Client: My target is a HepT-like domain-containing protein from Chloroflexota. What chemical problem does this site pose?

Consultant: It sets exposed aromatic rings beside a cluster of charged and polar side chains, so a binder has to cover a greasy surface and offer polar partners nearby. All the structures and verdicts here come from computation, not from measurement.

Client: Here is the target: MYSEVNEQVQVEVEQIDHLLDQYTPLIRSASQSEPNFFDVAALGTLLHSFYTGIENIFKRISLEIDGDLPSGACWHSDLLNAMAHPTDQRGAVIPDTLRLRLKEYLSFRHVFRQAYTFNLSWGKMAHLVLNCQDAWQQLKGELSAFFTDSTTI

And here is my 71-residue starting binder: NSREEKLREVVATIMEEHPYLTDAKEVGRLVRKAFPGATDKEVRILVHFLRALAEDAQEEEEERRRRRRRQ

The two are predicted to dock like this:
């Protein structure tokens, strides 16, 4: 049952791996000196795409394991919160500490959309950009553990 | 600076006139038309950025439409 869901999740994992590989030179450059205006725009798009990919993973789990998907005005936040709580069908997908970490990326998505990039601030983005690869490694570990352990009901 | 102002103007114009456009070739065409001096790298950055905004706008509009039909 979960082996098919895990296969679908791994497709998205590969897309996020590819995304981060494409941006690695820019992330490295930004860690060494403040990015210029175009590079801030590119890094904003990275952060947006990064959380979108993670959210697609969570949508797959919610839909295929939980049997529904949060809806309404707060559905993004509701989906993230649901991943940190066990249900009758599954354990928690992520610990609360990772939920809080990922919430910062979700919150940036709202800023990205409202700001049209050019109100974006490297000072507000730097910690997200410089830590996204580590956050991604943590999440991949949690997903691996979840699918290894989730043969129980 | 004047390049930053041009980039801001291009983004604002395309988002105002084409808020839901996600086709990469068409977005690229509009960017090159509005910003003829842009490098290939700058066009690529703008295309990805504008598509991300348009995708969010489409998703938000679809969710709003679904909520109205249920009410």
């Amino acid at each position: 049952m979960y082996s098919e869901v895990n296969e679908q999740v791994q497709v998205e994992v590969e897309q996020i791996d590819h995304l981060l590989d494409q941006y690695t030179p820019l992330i490295r450059s930004a860690s060494q000196s403040e990015p210029n205006f175009f590079d801030v725009a590119a890094l904003g798009t990275l952060l947006h795409s990064f959380y979108t990919g993670i959210e697609n993973i969570f949508k797959r789990i919610s839909l295929e394991i939980d049997g529904d998907l949060p809806s309404g005005a707060c559905w993004h936040s509701d989906l993230l919160n649901a991943m940190a709580h066990p249900t009758d069908q599954r354990g928690a997908v992520i610990p609360d500490t990772l939920r809080l970490r990922l919430k910062e990326y979700l919150s940036f998505r709202h800023v990205f959309r409202q700001a049209y990039t050019f109100n974006l601030s490297w000072g507000k983005m730097a910690h997200l950009v410089l830590n996204c690869q580590d956050a991604w490694q943590q999440l991949k570990g949690e997903l691996s553990a979840f699918f290894t352990d989730s043969t129980t009901i | 600076n004047s390049r930053e102002e041009k980039l801001r103007e291009v983004v604002a114009t395309i988002m105002e006139e084409h808020p839901y456009l996600t086709d990469a070739k068409e977005v690229g065409r509009l960017v090159r038309k509005a910003f003829p001096g842009a490098t290939d790298k700058e066009v690529r950055i703008l295309v990805h950025f504008l598509r991300a905004l348009a995708e969010d706008a489409q998703e938000e509009e679809e969710e709003r439409r679904r909520r109205r039909r249920r009410q």

The best design so far serves as each round's template. Is R8H worth synthesizing if I want tighter binding?

Consultant: Yes, it is predicted to bind better, and it becomes the template. On binder helix 1, histidine rests against target Phe118 as arginine did, and binder Val11 gains contact with target Tyr116. A compact ring may suit this aromatic patch better than a long, charged chain.

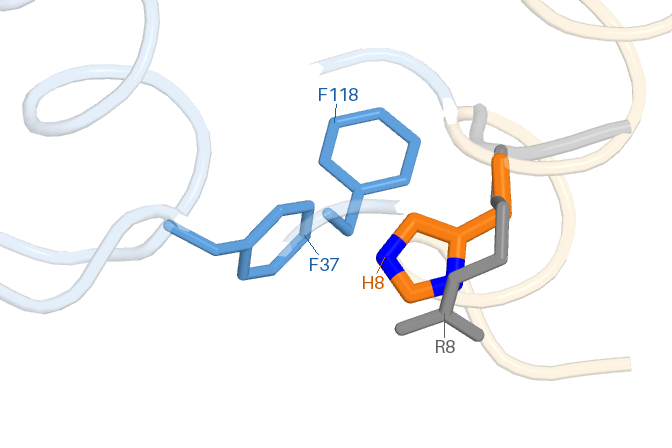
R8H near target Phe37 and Phe118, with the old side chain gray, the new one orange and target residues blue. Here and below, any dashes link polar atoms that lie close in one sampled model; only those that persist from model to model count as bonds in the text.

Client: Is R69G an upgrade or a downgrade?

Consultant: Neither; the prediction is a sideways move, so the template stays. Neither residue makes lasting target contact from this end of helix 3, which probably makes the side chain dispensable.

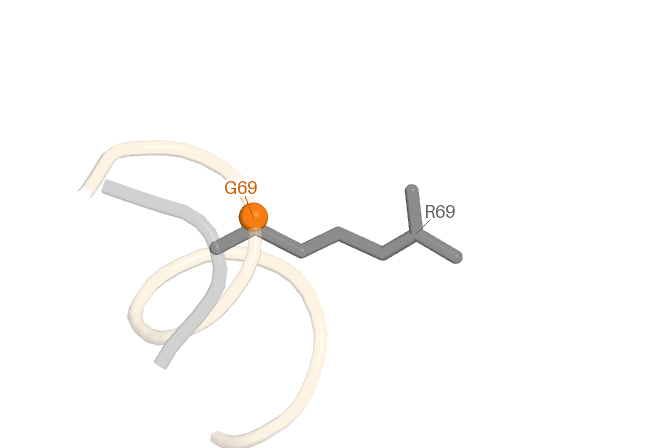
R69G, with no target residue close enough to draw.

Client: Does D56S+E63T push affinity up or down?

Consultant: Down, in the prediction. Both sit on helix 3. Serine keeps Asp56's contact with target Arg113 but loses its hydrogen bond to target His48. Threonine loses Glu63's hydrogen bond to the backbone of target Gly72. Removing two acids probably costs polar anchoring, though I can't divide the blame.

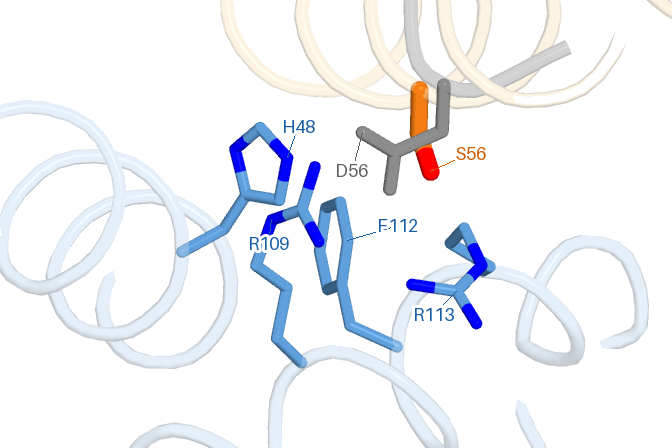
D56S beside target His48, Arg109, Phe112 and Arg113.

Client: True or false: with E4L+R67K, the binder no longer binds as well as the template.

Consultant: True, it is predicted to bind far less well. On helix 1, leucine lies against target Phe37 as Glu4 did. On helix 3, lysine only grazes target Ala73, like Arg67 before it. These contacts don't explain the drop.

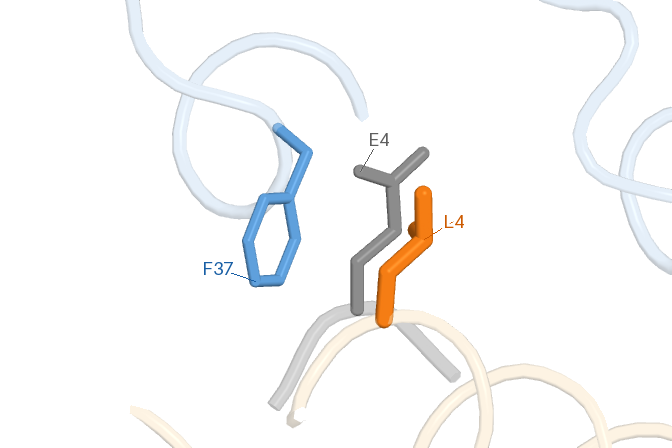
E4L beside target Phe37.

Client: Tell me what T13K does to affinity.

Consultant: It raises predicted affinity and joins R8H in the template. Neither residue at this helix 1 position holds a contact with the target. Lysine favors helices more than threonine does, so the benefit may be indirect.

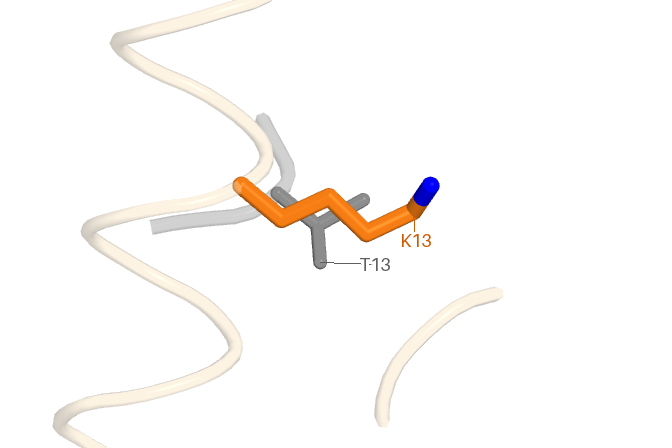
T13K, with no target residue near enough to show.

Client: Is the E55M variant a stronger binder than the template?

Consultant: No, it is modelled as equivalent, and isn't kept. This helix 3 position has no stable target contact as glutamate or methionine. Binder Glu59 loses its salt bridge to target Lys59 at no apparent cost.

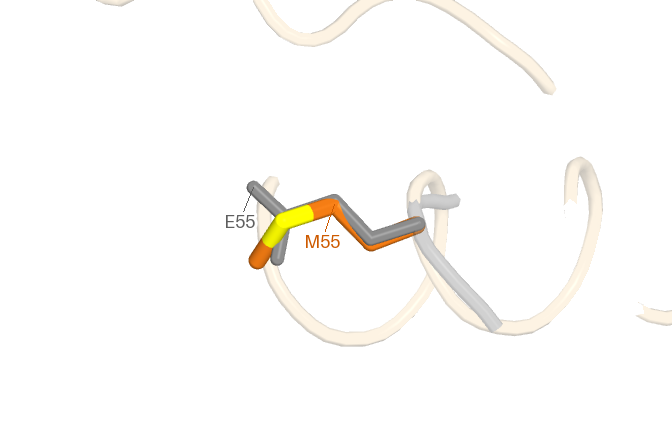
E55M, with no target residue within drawing range.

Client: Would L7A be worth making?

Consultant: Probably not; predicted binding looks unchanged, so Leu7 stays. Alanine still reaches target Phe37 and Phe38 from helix 1. Elsewhere, binder Glu4 gains a hydrogen bond to the backbone of target Phe37, while the salt bridges from binder Lys41 and Glu59 disappear. Leucine's extra bulk seems unnecessary.

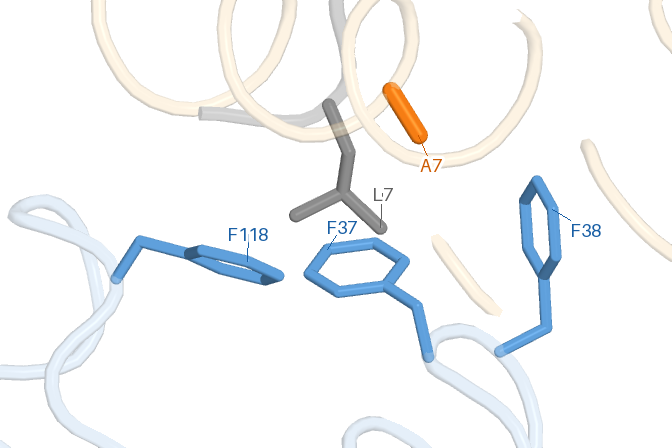
L7A beside target Phe37, Phe38 and Phe118.

Client: Is I45V an upgrade or a downgrade?

Consultant: A predicted downgrade. Like isoleucine, valine on helix 3 meets target Phe38, Ala41 and Ala42, but binder Val11 loses target Tyr116. With one carbon fewer, valine probably fills this hydrophobic space less snugly.

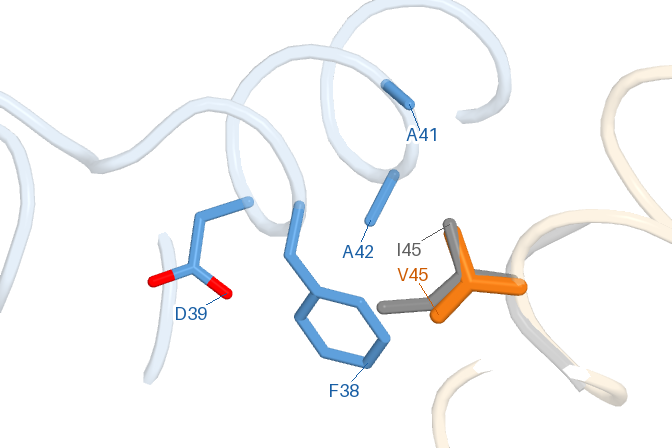
I45V among target Phe38, Asp39, Ala41 and Ala42.

Client: Which way does N1G+A52G move affinity?

Consultant: Sharply down, by prediction. Position 1, in the binder's opening loop, has no lasting target contact either way. Ala52 on helix 3 nestles against target His48 and Phe112, which glycine hardly reaches. I suspect the lost methyl and a floppier helix, but the mutations come together.

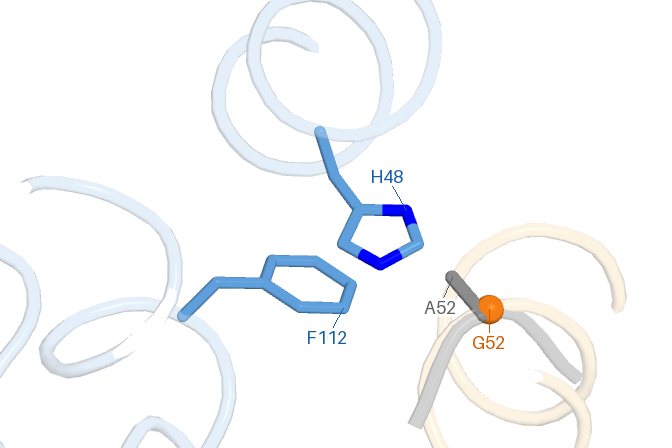
A52G beside target His48 and Phe112.

Client: True or false: E60F+R67D binds less well than the template.

Consultant: True, as computed. On helix 3, Glu60 forms a salt bridge with target Arg113, whereas phenylalanine only brushes it. Aspartate gives up Arg67's contact with target Gly72. Losing the charge pair is a plausible cause, though either mutation could contribute.

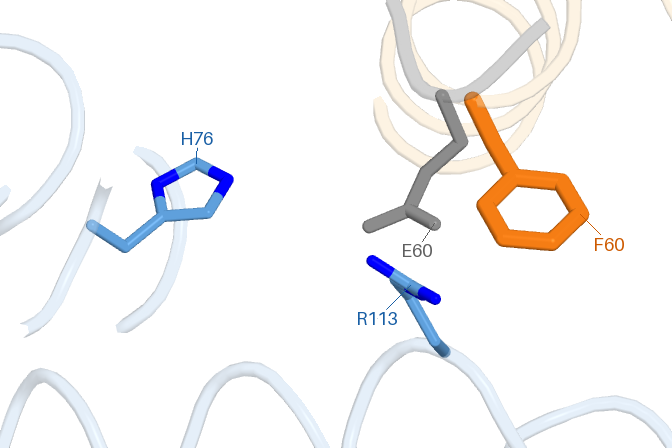
E60F near target His76 and Arg113.

Client: What does F35L do to affinity?

Consultant: It lowers the predicted affinity. Phe35, in a binder loop, skims target Phe38, and leucine loses even that. The salt bridge from binder Lys41 to target Asp39 also goes, but L7A loses it harmlessly. The ring may instead support the binder's own fold.

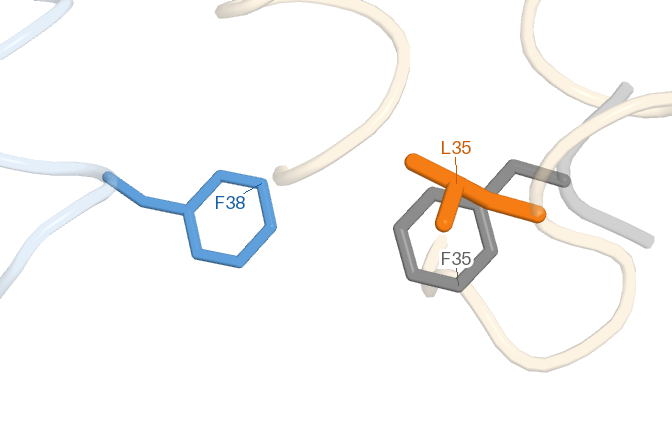
F35L near target Phe38.

Client: Is R3K+L46Q stronger than the template?

Consultant: No, it is predicted to be far weaker, with no reliable binding arrangement to inspect. In the template, Arg3 on helix 1 scarcely meets target Phe38, while Leu46 on helix 3 presses against it. A polar amide in that greasy spot is the likelier culprit, though it isn't tested alone.

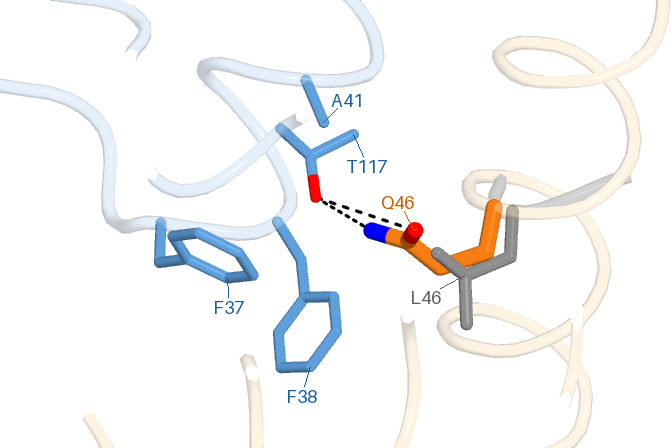
L46Q with target Phe37, Phe38, Ala41 and Thr117.

Client: Is N1D worth synthesizing?

Consultant: Probably not; binding is expected to stay the same, and so does the template. Neither residue at the binder's loop tip engages the target steadily. That tolerance hints that A52G causes the drop in N1G+A52G.

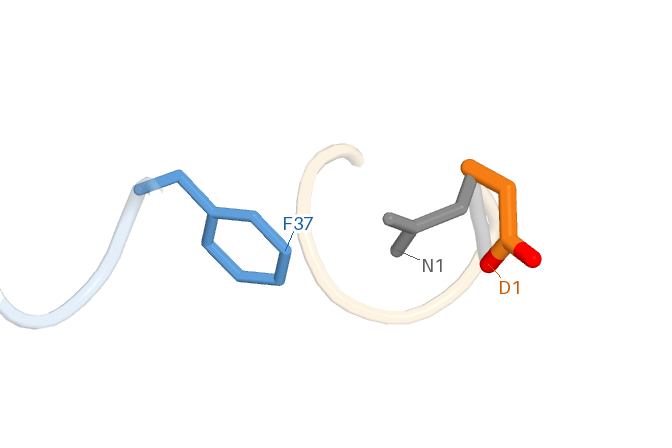
N1D near target Phe37.

Client: Upgrade or downgrade for E42F?

Consultant: A large predicted downgrade. Glutamate and phenylalanine both lie against target Phe38 from helix 3, but helix 1's contacts shift. Binder Leu7 loses target Phe37, and target Tyr116 trades binder Val11 for His8. The ring may disturb how the binder seats, or the acid itself may matter.

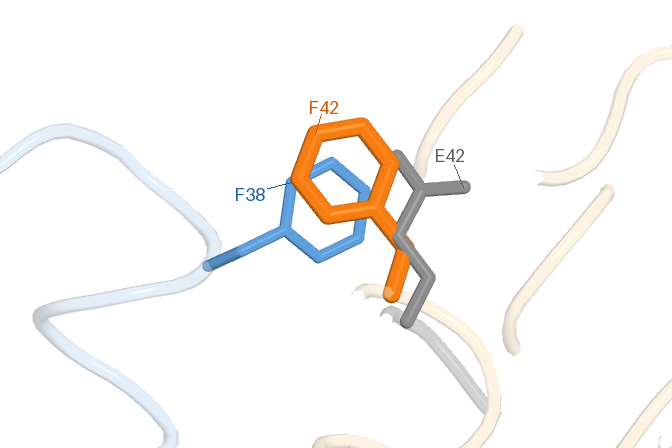
E42F beside target Phe38.

Client: I'd welcome your opinion on whether E4M+E42L pushes affinity up or down.

Consultant: Far down, the prediction says. Met4 and Leu42 keep the glutamates' contacts with target Phe37 and Phe38, respectively, yet binder Leu46 loses target Phe38 and binder Phe49 loses target Ala41. Every hydrophobic replacement of these acids comes with a large drop, though only E42F is isolated. They may need to stay polar at the patch's rim.

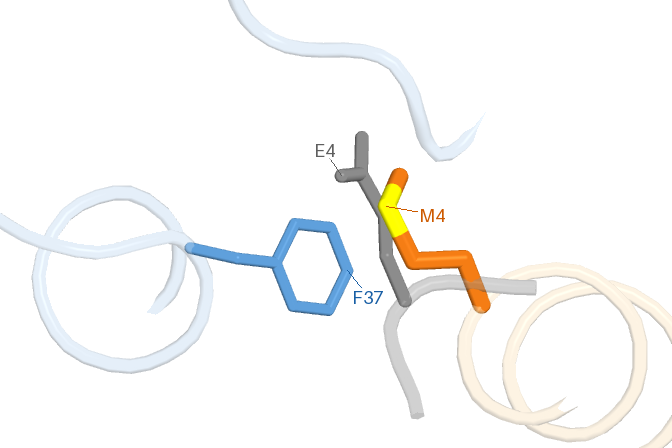
E4M beside target Phe37.

Client: True or false: A52Q leaves the binder behind the template.

Consultant: True, far behind in predicted binding. Glutamine keeps alanine's contacts with target His48 and Phe112 and adds hydrogen bonds to target Ser49 and the Thr45 backbone. Farther along helix 3, however, binder Glu59 loses target Trp75, and Glu63 loses its bond to target Gly72. The longer side chain probably crowds a close fit.

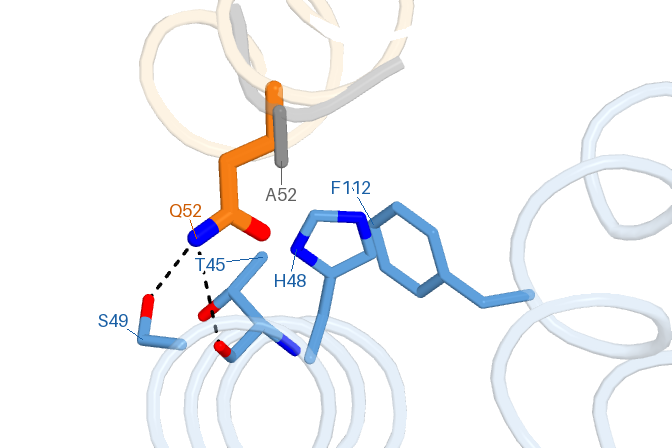
A52Q among target Thr45, His48, Ser49 and Phe112.

Client: Tell me what H8I+D56E does to affinity.

Consultant: It lowers it, in the model. Isoleucine keeps histidine's contact with target Phe118. Glutamate keeps Asp56's bonds to target His48 and Arg109 and adds a salt bridge to target Arg113, while binder Glu59 loses target Lys59 and Trp75. The longer acid may shift helix 3, or the histidine ring may be missed.

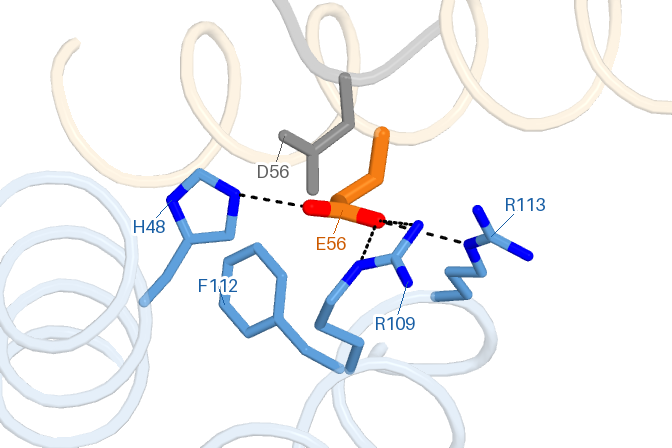
D56E beside target His48, Arg109, Phe112 and Arg113.

Client: Is L7F+E63D a stronger binder than the template?

Consultant: Yes, it is predicted to be stronger, and both mutations are kept. Phe7 retains leucine's contacts with target Phe37 and Phe38 and also reaches target Ala41. Asp63 trades Glu63's hydrogen bond to the target's Gly72 backbone for a hydrogen bond and packing with target Trp75. Fuller aromatic packing or the shorter acid could explain the gain; neither is isolated.

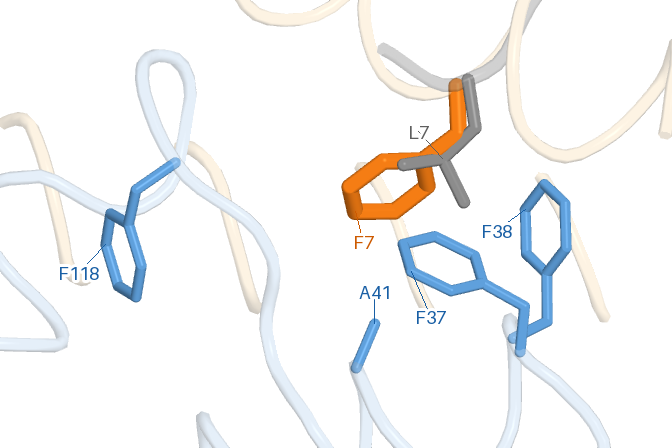
L7F among target Phe37, Phe38, Ala41 and Phe118.

Client: Which design is best overall?

Consultant: L7F+R8H+T13K+E63D, predicted to bind far better than the start, with a confidently modelled interface: NSREEKFHEVVAKIMEEHPYLTDAKEVGRLVRKAFPGATDKEVRILVHFLRALAEDAQEEEEDRRRRRRRQ

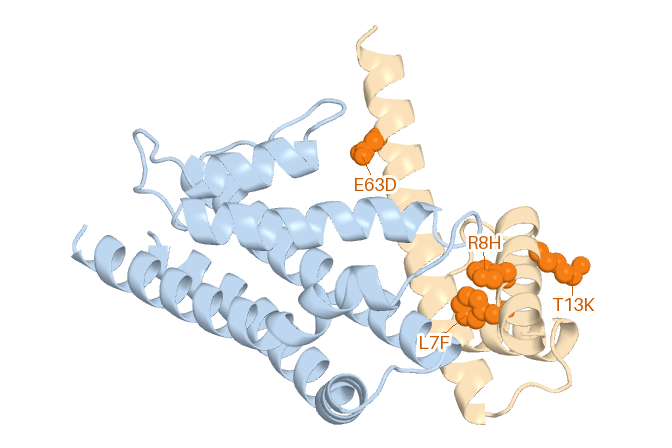
The final complex, with the target pale blue, the binder pale orange and side chains that differ from the start as orange spheres.

Client: So what does this target want from a binder?

Consultant: The predictions favor a hydrophobic face. Binder Phe7, Ile45 and Leu46 gather around target Phe38, with His8 against target Phe37 in the final model. Binder Val11 and Met15 cover target Tyr116, and Phe49 and Leu53 cover target Phe112, though those four are never varied. Binder position 52 appears to need alanine's small methyl group.

On the polar side, they favor acids: binder Asp56 facing target His48, Arg109 and Arg113, and binder Glu59 and Asp63 near target Trp75. They also favor keeping the binder's Glu4, Glu42, Glu60, Phe35 and Lys13, though the evidence for Glu4 and Glu60 comes only from paired mutations.

They argue against greasy replacements for those glutamates, shrinking Ile45, making Leu46 polar or enlarging Ala52. An added hydrogen bond or salt bridge can accompany weaker predicted binding, so judge each mutation by its effect on the whole interface.